An exposed proline, set where a loop runs into a helix, marks one end of the site on this target, a cytokinin riboside 5'-monophosphate phosphoribohydrolase from Chitinophagaceae. A leucine and an aspartate precede it, and beyond it stretches a helical surface rich in alanine and threonine.

Target sequence: MGIKSLAVFCGSKEGLDPLFTTHTAELGAIMAARGLTLVYGGGNVGLMGTIANAVLAGGGTAIGVIPQLLADRERSHKGLTQLEIVPDMHTRKRKMYELCDAAVILPGGYGTLDEFFEMITWNNLAIHDKTLFVLNTSDYYTHLLMHIRKMYEEGFLYEDPWEKIRVIASPGELESYL

The binder is a 72-residue minibinder that lays two helices against this surface.

Starting sequence: DEEIEKRFYAKRAEVKEQYKGFMQRIKDVAEANKGKSADERVKAHMEVAAAFDKGPVAESRKVYEEYRAAQQ

Predicted starting complex, target first:
């Protein structure tokens, strides 16, 4: 697949299921061992902090991209290999897309889903064809995935969504795509 | 219900502390395997993860499942 950098979109909170944090850390360990560069939002809390800490602990490269406003309010991660401060959220999205070869969403809230659907939309418009992974820890995304299937069944989507989306149940499954 | 919640948050705090040890172990294994192939390094990292999964994480998930069931 030629993936050398992976954008990770995830929650700024940890959630309650301990597997959310564990899978996030395991993914970070795999990325470090494989030499995959982490591209993420630059924060140091929740799952965002977890993925960055795991990549750095494993000796990997972590690039954070954070808008100026959020840098002043969020606890930016101090130990990153590189921190890019950008003027706004639109520039943040563009920069993250420019830096990554593929993307994965982990458990998170609205911001995580915003990135997920933007990536899907860009693939459908043939703007880019980067692989999009969904790490479905503890069935966190099962209802979302079922609704996406319903969108297709009801004729709102032009193509089968599963041709572009790769669903994995655990971080180890990512290995089969590398 | 209140007792189950106390056990859940106490266990959650315990695993968060054990997570620091996990991160240190990953760092140690990464240094020990520096210069080895990517496959060898992944195997070493996954062995550390497997030990953490079958111990602290498995125990924490049992309490989490009890907590979730009690909220039904």
């Amino acid at each position: 697949m030629g993936i050398k950098s992976l954008a990770v979109f995830c929650g700024s909170k940890e959630g309650l299921d301990p597997l959310f944090t564990t899978h996030t850390a395991e993914l970070g360990a795999i990325m470090a061992a494989r030499g995959l560069t982490l591209v993420y939002g630059g924060g140091n809390v929740g799952l965002m902090g977890t993925i960055a800490n795991a990549v750095l602990a494993g000796g990997g490269t972590a690039i954070g991209v954070i808008p100026q406003l959020l840098a002043d309010r969020e606890r930016s991660h101090k130990g990153l290999t590189q921190l890019e401060i950008v003027p706004d959220m639109h520039t943040r999205k563009r920069k993250m897309y420019e830096l990554c070869d593929a993307a994965v969403i982990l458990p998170g809230g609205y911001g995580t889903l915003d990135e997920f659907f933007e990536m899907i939309t860009w693939n459908n418009l043939a703007i880019h064809d980067k692989t999009l992974f969904v790490l479905n820890t503890s069935d966190y995304y099962t209802h979302l995935l079922m609704h996406i299937r319903k969108m297709y069944e009801e004729g709102f989507l032009y193509e089968d969504p599963w041709e572009k989306i790769r669903v994995i149940a655990s971080p180890g499954e990512l290995e089969s795509y590398l | 219900d209140e007792e189950i919640e106390k056990r859940f948050y106490a266990k959650r705090a315990e695993v968060k502390e054990q997570y620091k040890g996990f991160m240190q172990r990953i760092k140690d294994v990464a240094e020990a395997n520096k210069g080895k192939s990517a496959d060898e390094r992944v195997k070493a990292h996954m062995e550390v993860a497997a030990a953490f999964d079958k111990g602290p994480v498995a125990e924490s998930r049992k309490v989490y499942e009890e907590y979730r069931a009690a909220q039904q």

Every gain, loss or tie described here is a computed estimate, and the structures are likewise modelled rather than measured. Each mutant alters the binder and is compared with the current lead, initially the starting design.

Q: What happens when Tyr64, on the second helix, is changed to Phe?

A: Predicted affinity is much lower. Both rings rest against the target's Leu16, Asp17 and Pro18, so the contacts do not explain the drop. The only chemical difference is the hydroxyl, which presumably matters beside this partly polar loop.

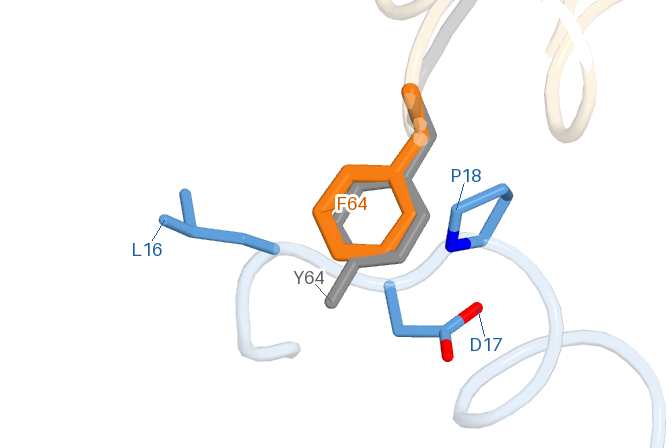
Tyr64 to Phe, with the old side chain gray, the new one orange, and target Leu16, Asp17 and Pro18 blue. These views use one predicted model apiece and draw its polar contacts as dashes; the discussion ignores those that don't recur across predictions.

Q: How does Met23 to Thr, on the first helix, fare?

A: It comes out behind in the prediction. Methionine reaches the target's Asn53 and Ala54, whereas threonine only grazes Ala57 and is probably too short. Binder Tyr19 also loses touch with target Thr21.

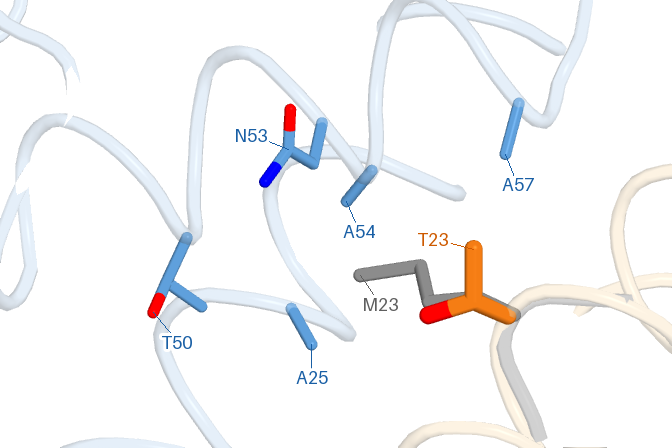
Met23 to Thr, near target Asn53, Ala54 and Ala57.

Q: What about Arg41 to Phe, early in the second helix?

A: This is predicted to weaken binding. The ring still meets target Ala33 but cannot make arginine's hydrogen bonds to the backbone of Ala32 and Ala33. Nearby, binder Val42 and His45 lose contacts too.

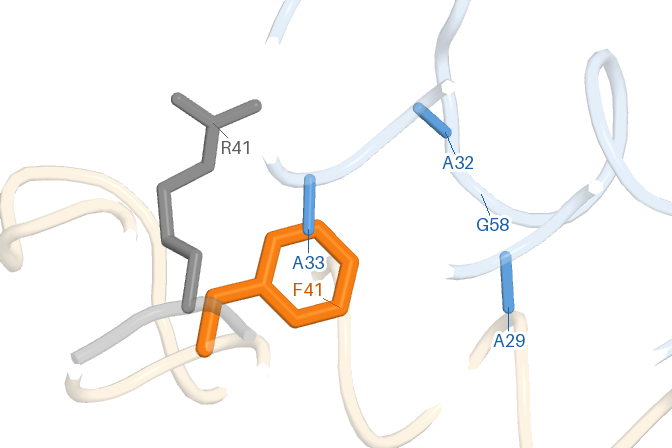
Arg41 to Phe, beside target Ala29, Ala32 and Ala33.

Q: What comes of combining Ile26 to Met, Ala30 to Val and Arg61 to Gly?

A: The mutant falls far behind in the prediction and cannot be placed reliably on the target. In the current lead, first-helix Ile26 and Ala30 touch target Ala57 and Gly58, while second-helix Arg61 forms a salt bridge with target Asp17. This mutant cannot tell us which change matters most.

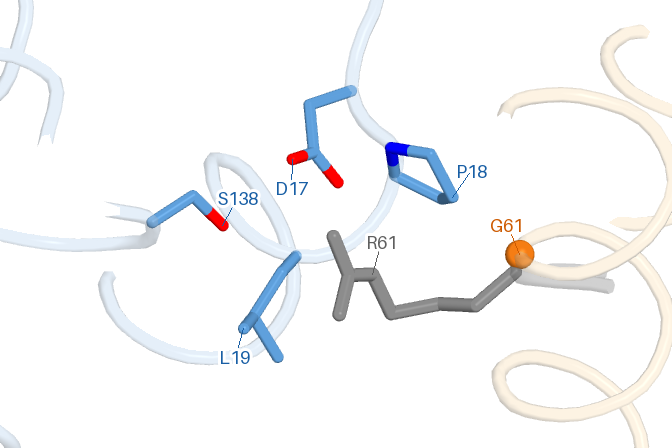
Arg61 to Gly, with target Asp17, Pro18 and Leu19.

Q: And Arg61 to Asn on its own?

A: Predicted affinity is far lower, again with no dependable binding arrangement. Arginine pairs its charge with target Asp17 and lies along Pro18 and Leu19. Short, neutral asparagine probably cannot replace that combination.

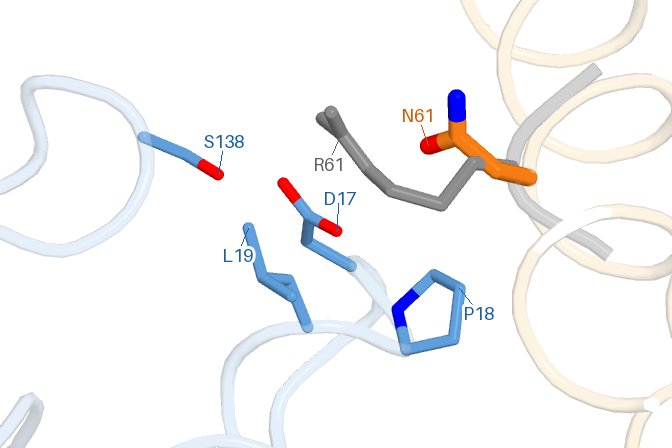
Arg61 to Asn, with target Asp17, Pro18 and Leu19.

Q: What does Asp39 to Trp do near the start of the second helix?

A: It is predicted to weaken binding greatly. Aspartate forms a salt bridge with target Arg34, while tryptophan finds no lasting partner. Complementary charge appears more useful here than a large surface.

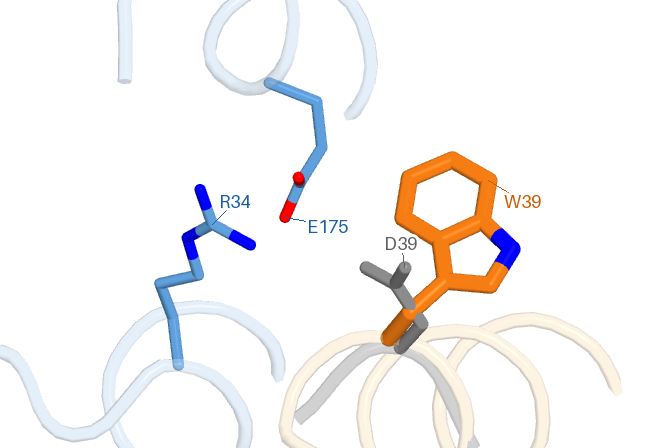
Asp39 to Trp, near target Arg34 and Glu175.

Q: How does Met23 to Val compare with the current lead?

A: Predicted affinity is lower. Like threonine, valine gives up target Asn53 and Ala54 and just brushes Ala57. Being nonpolar is apparently not enough: both replacements are short and branch near the backbone, a shape that also suits helices less well.

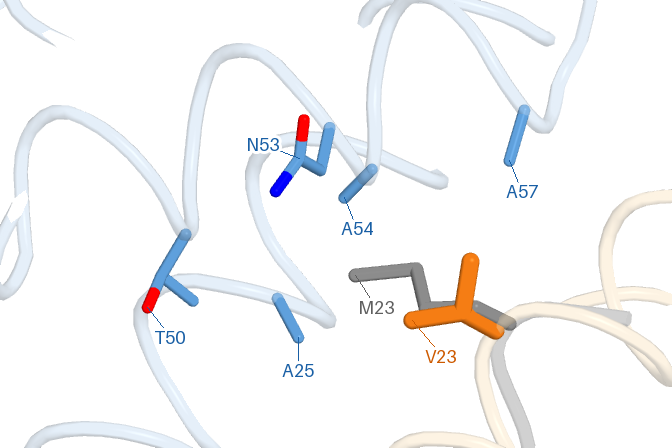
Met23 to Val, near target Asn53, Ala54 and Ala57.

Q: What follows from Tyr64 to Asn?

A: The mutant comes out far behind in the prediction, and its placement is uncertain. Asparagine is polar but lacks the ring that covers target Leu16, Asp17 and Pro18. Together with the Phe result, this suggests that both ring and hydroxyl count.

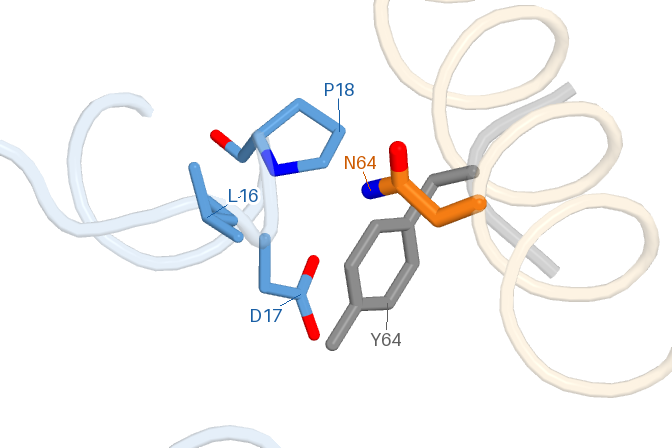
Tyr64 to Asn, overlaid on the earlier design's pose, with target Leu16, Asp17 and Pro18.

Q: What if the charge is reversed with Arg41 to Glu?

A: Predicted affinity is higher, and this mutant becomes the current lead. Glutamate stays against target Ala33 without arginine's backbone hydrogen bonds. Elsewhere some contacts go, but binder Tyr19 gains a hydrogen bond to target Thr22, and binder Met23 and Ile26 reach target Thr50 and Ala29. The benefit may come from this wider resettling, since glutamate itself gains no partner.

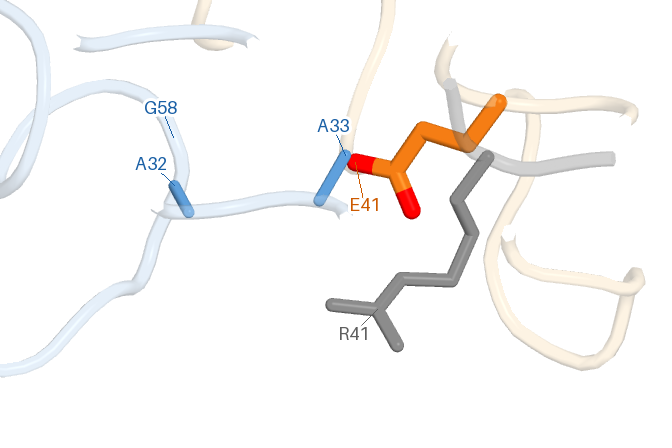
Arg41 to Glu, beside target Ala32, Ala33 and Gly58.

Q: How do Lys16 to Arg, Lys27 to Trp and Ala49 to Asn fare together?

A: They are predicted to weaken binding sharply, leaving no trustworthy model of the complex. Beforehand, Lys16 pairs with target Glu14, Lys27 skims target Ala57, and Ala49 sits against target Glu26. Every replacement is larger, so crowding is plausible, but none can be singled out.

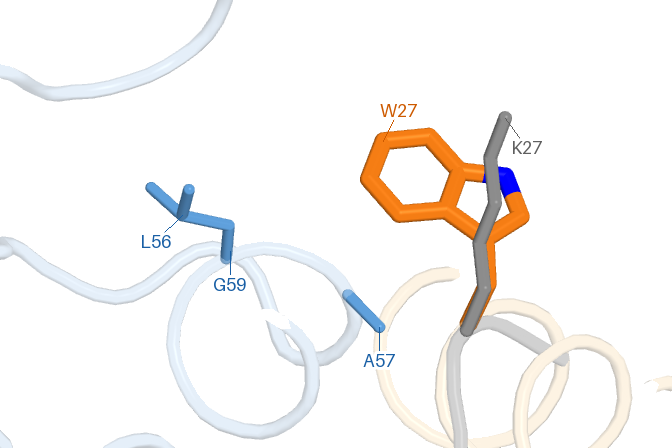
Lys27 to Trp, near target Leu56, Ala57 and Gly59.

Q: What is the effect of Glu41 to Asp?

A: Predicted affinity is much lower. The shorter acid still touches target Ala33, but binder Tyr19, Met23 and Ile26 lose their links to target Thr22, Thr50 and Ala54, respectively, while other contacts form. Negative charge alone therefore seems not to explain glutamate's advantage.

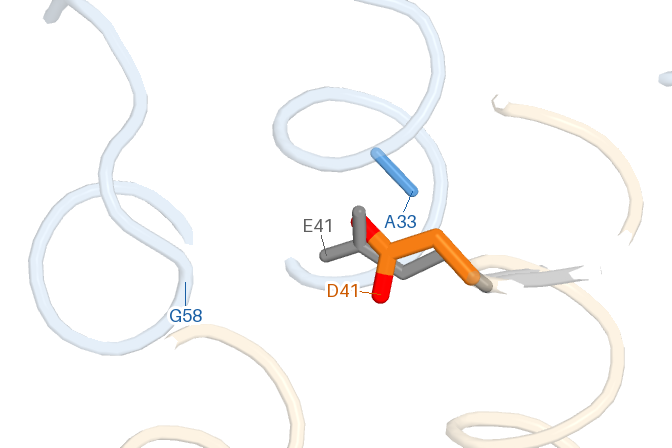
Glu41 to Asp, beside target Ala33 and Gly58.

Q: What about Phe22 to Arg with His45 to Asn and Tyr64 to Lys?

A: This mutant lands far behind in the prediction, with no settled position on the target. It removes three rings, which lie against target Ala25, Ala29 and the stretch from Leu16 to Pro18. Losing Tyr64 could be enough, judging by earlier mutants, but is not isolated here.

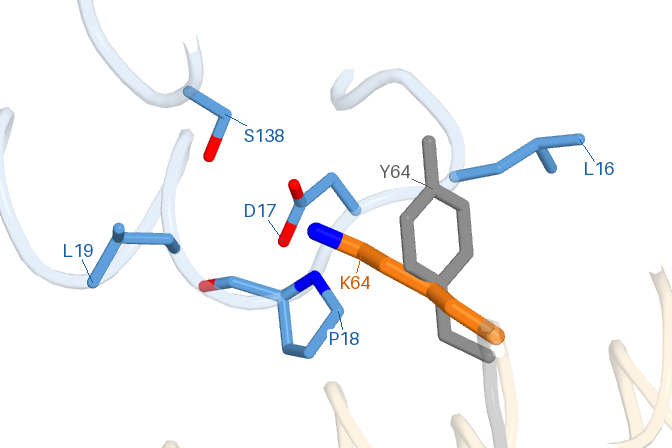
Tyr64 to Lys, overlaid on the earlier design's pose, with target Leu16, Asp17 and Pro18.

Q: How does the second helix take Val57 to Asn?

A: Predicted affinity is about the same, so the current lead keeps valine. Asparagine replaces nonpolar contact with target Thr22 by a hydrogen bond to it. That bond may only repay the cost of taking a polar group out of water.

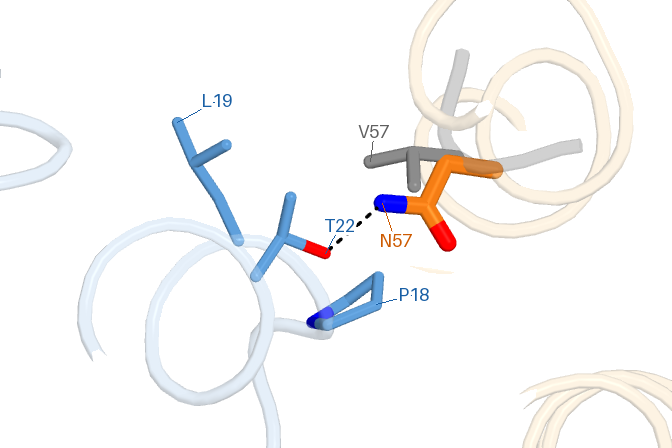
Val57 to Asn, with target Pro18, Leu19 and Thr22.

Q: What does Phe8 to Glu do, early in the first helix?

A: It is predicted to weaken binding. The ring leans on target Leu16, which glutamate hardly reaches, and binder Arg12 loses its hydrogen bond to the backbone of target Gly15. The leucine likely prefers a nonpolar neighbor.

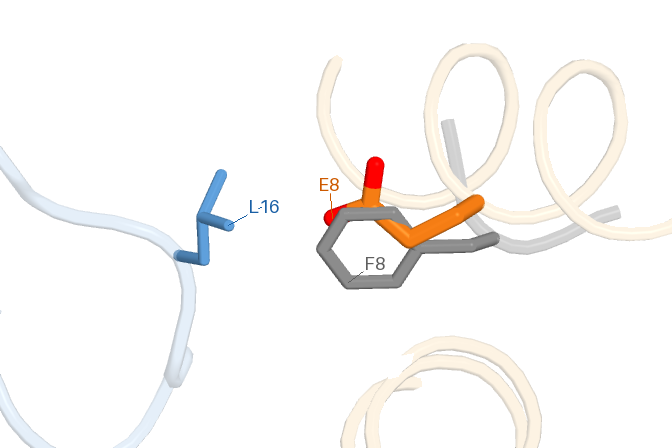
Phe8 to Glu, beside target Leu16.

Q: What results from Arg12 to Trp, Asp39 to Trp and Tyr64 to Ile?

A: Predicted affinity is far lower, and no reliable complex emerges. The original residues engage the target's Gly15 backbone, Arg34, and Leu16 through Pro18. Asp39 to Trp is already costly alone, though the other two may add to the loss.

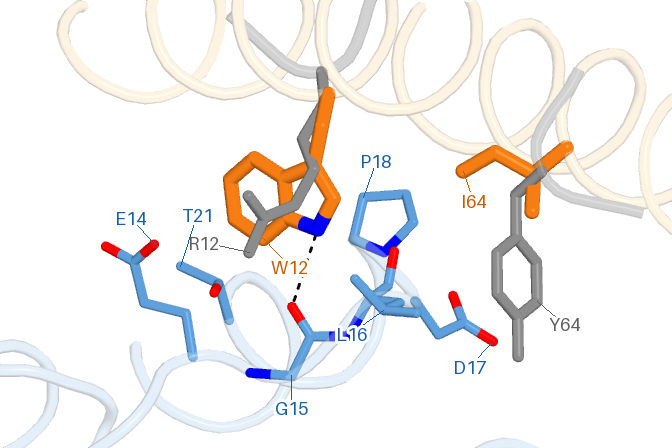
Arg12 to Trp and Tyr64 to Ile, around target Glu14 through Pro18.

Q: How does Val15 to Phe, on the first helix, turn out?

A: It is predicted to strengthen binding and joins Glu41 in the current lead. Valine makes no consistent contact, whereas phenylalanine reaches target Pro18. Aromatic faces pair well with proline rings, which probably helps, although contacts also shift elsewhere, with binder Phe52 now meeting target Thr22.

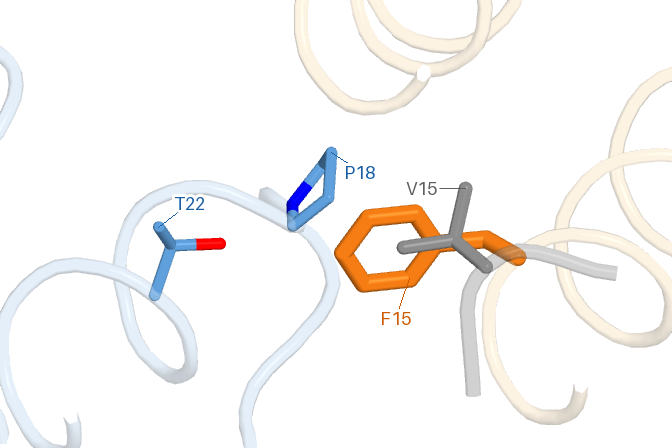
Val15 to Phe, with target Pro18 and Thr22.

Q: What comes of combining Tyr19 to Met, Glu41 to Arg and Asp53 to Tyr?

A: The mutant comes out ahead in the prediction, and all three mutations are carried forward. Asp53, on the second helix, holds a negative charge near target Glu26. Tyrosine instead hydrogen-bonds to that glutamate and spreads over target Leu19, Thr22 and His23. Met19 keeps target Thr21 and trades Ala25 for Thr22, while Arg41 regains a hydrogen bond to the backbone of target Ala33. Relief of charge repulsion is a plausible contributor, but the gain belongs to the set.

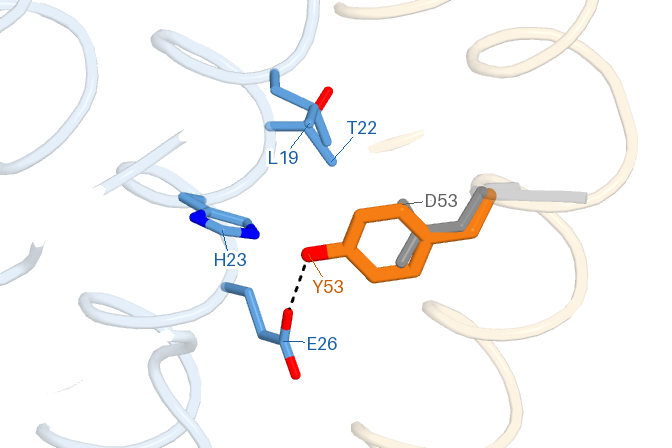
Asp53 to Tyr, with target Leu19, Thr22, His23 and Glu26.

Q: What happens with His45 to Val, on the second helix?

A: It draws level in the prediction, and histidine stays. Either side chain rests on target Ala29, suggesting that simple contact suffices here. Binder Val42 gains target Ala33, while binder Ile26 loses target Ala25.

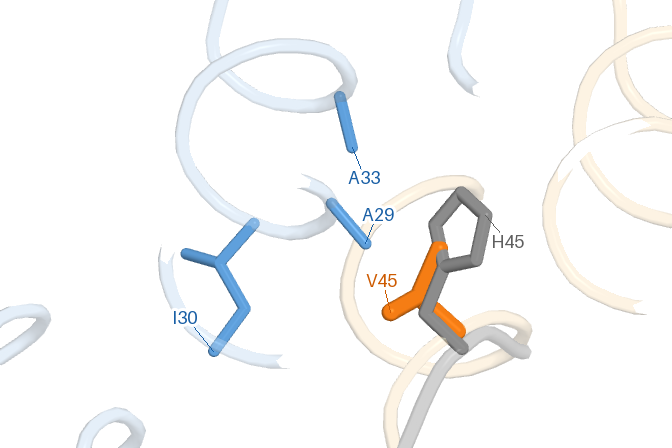
His45 to Val, with target Ala29, Ile30 and Ala33.

The best design overall carries Val15 to Phe, Tyr19 to Met and Asp53 to Tyr, with position 41 back at arginine. Its predicted affinity is much higher than the starting design's, and its interface is modelled with confidence.

Final sequence: DEEIEKRFYAKRAEFKEQMKGFMQRIKDVAEANKGKSADERVKAHMEVAAAFYKGPVAESRKVYEEYRAAQQ

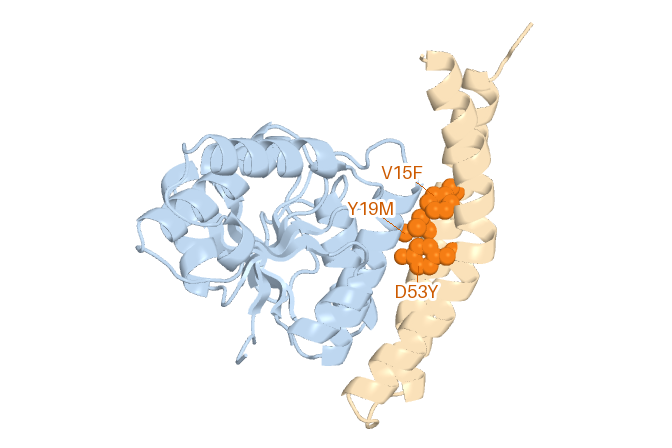
The final complex, with the target pale blue, the binder pale orange, and side chains that differ from the start as orange spheres.

Around the target's Leu16, Asp17 and Pro18, the predictions favor a cluster of binder rings, Phe8, Phe15 and Tyr64 with its hydroxyl, together with Arg61 to pair with the aspartate. At the other end of the site, they favor binder Asp39 opposite target Arg34. Between these ends, they favor a long, flexible Met23 against target Asn53 and Ala54 and, as a set, binder Met19, Arg41 and Tyr53, with the tyrosine facing target Glu26.

The binder tolerates Val at 45 and Asn at 57. Position 41 follows no simple charge rule, since leads carry Arg or Glu while Phe and Asp fall behind. For predicted affinity, avoid replacing Tyr64, breaking the salt bridge of Asp39 or Arg61, putting a short branched residue at 23, or placing an acid at 8 beside the target's leucine.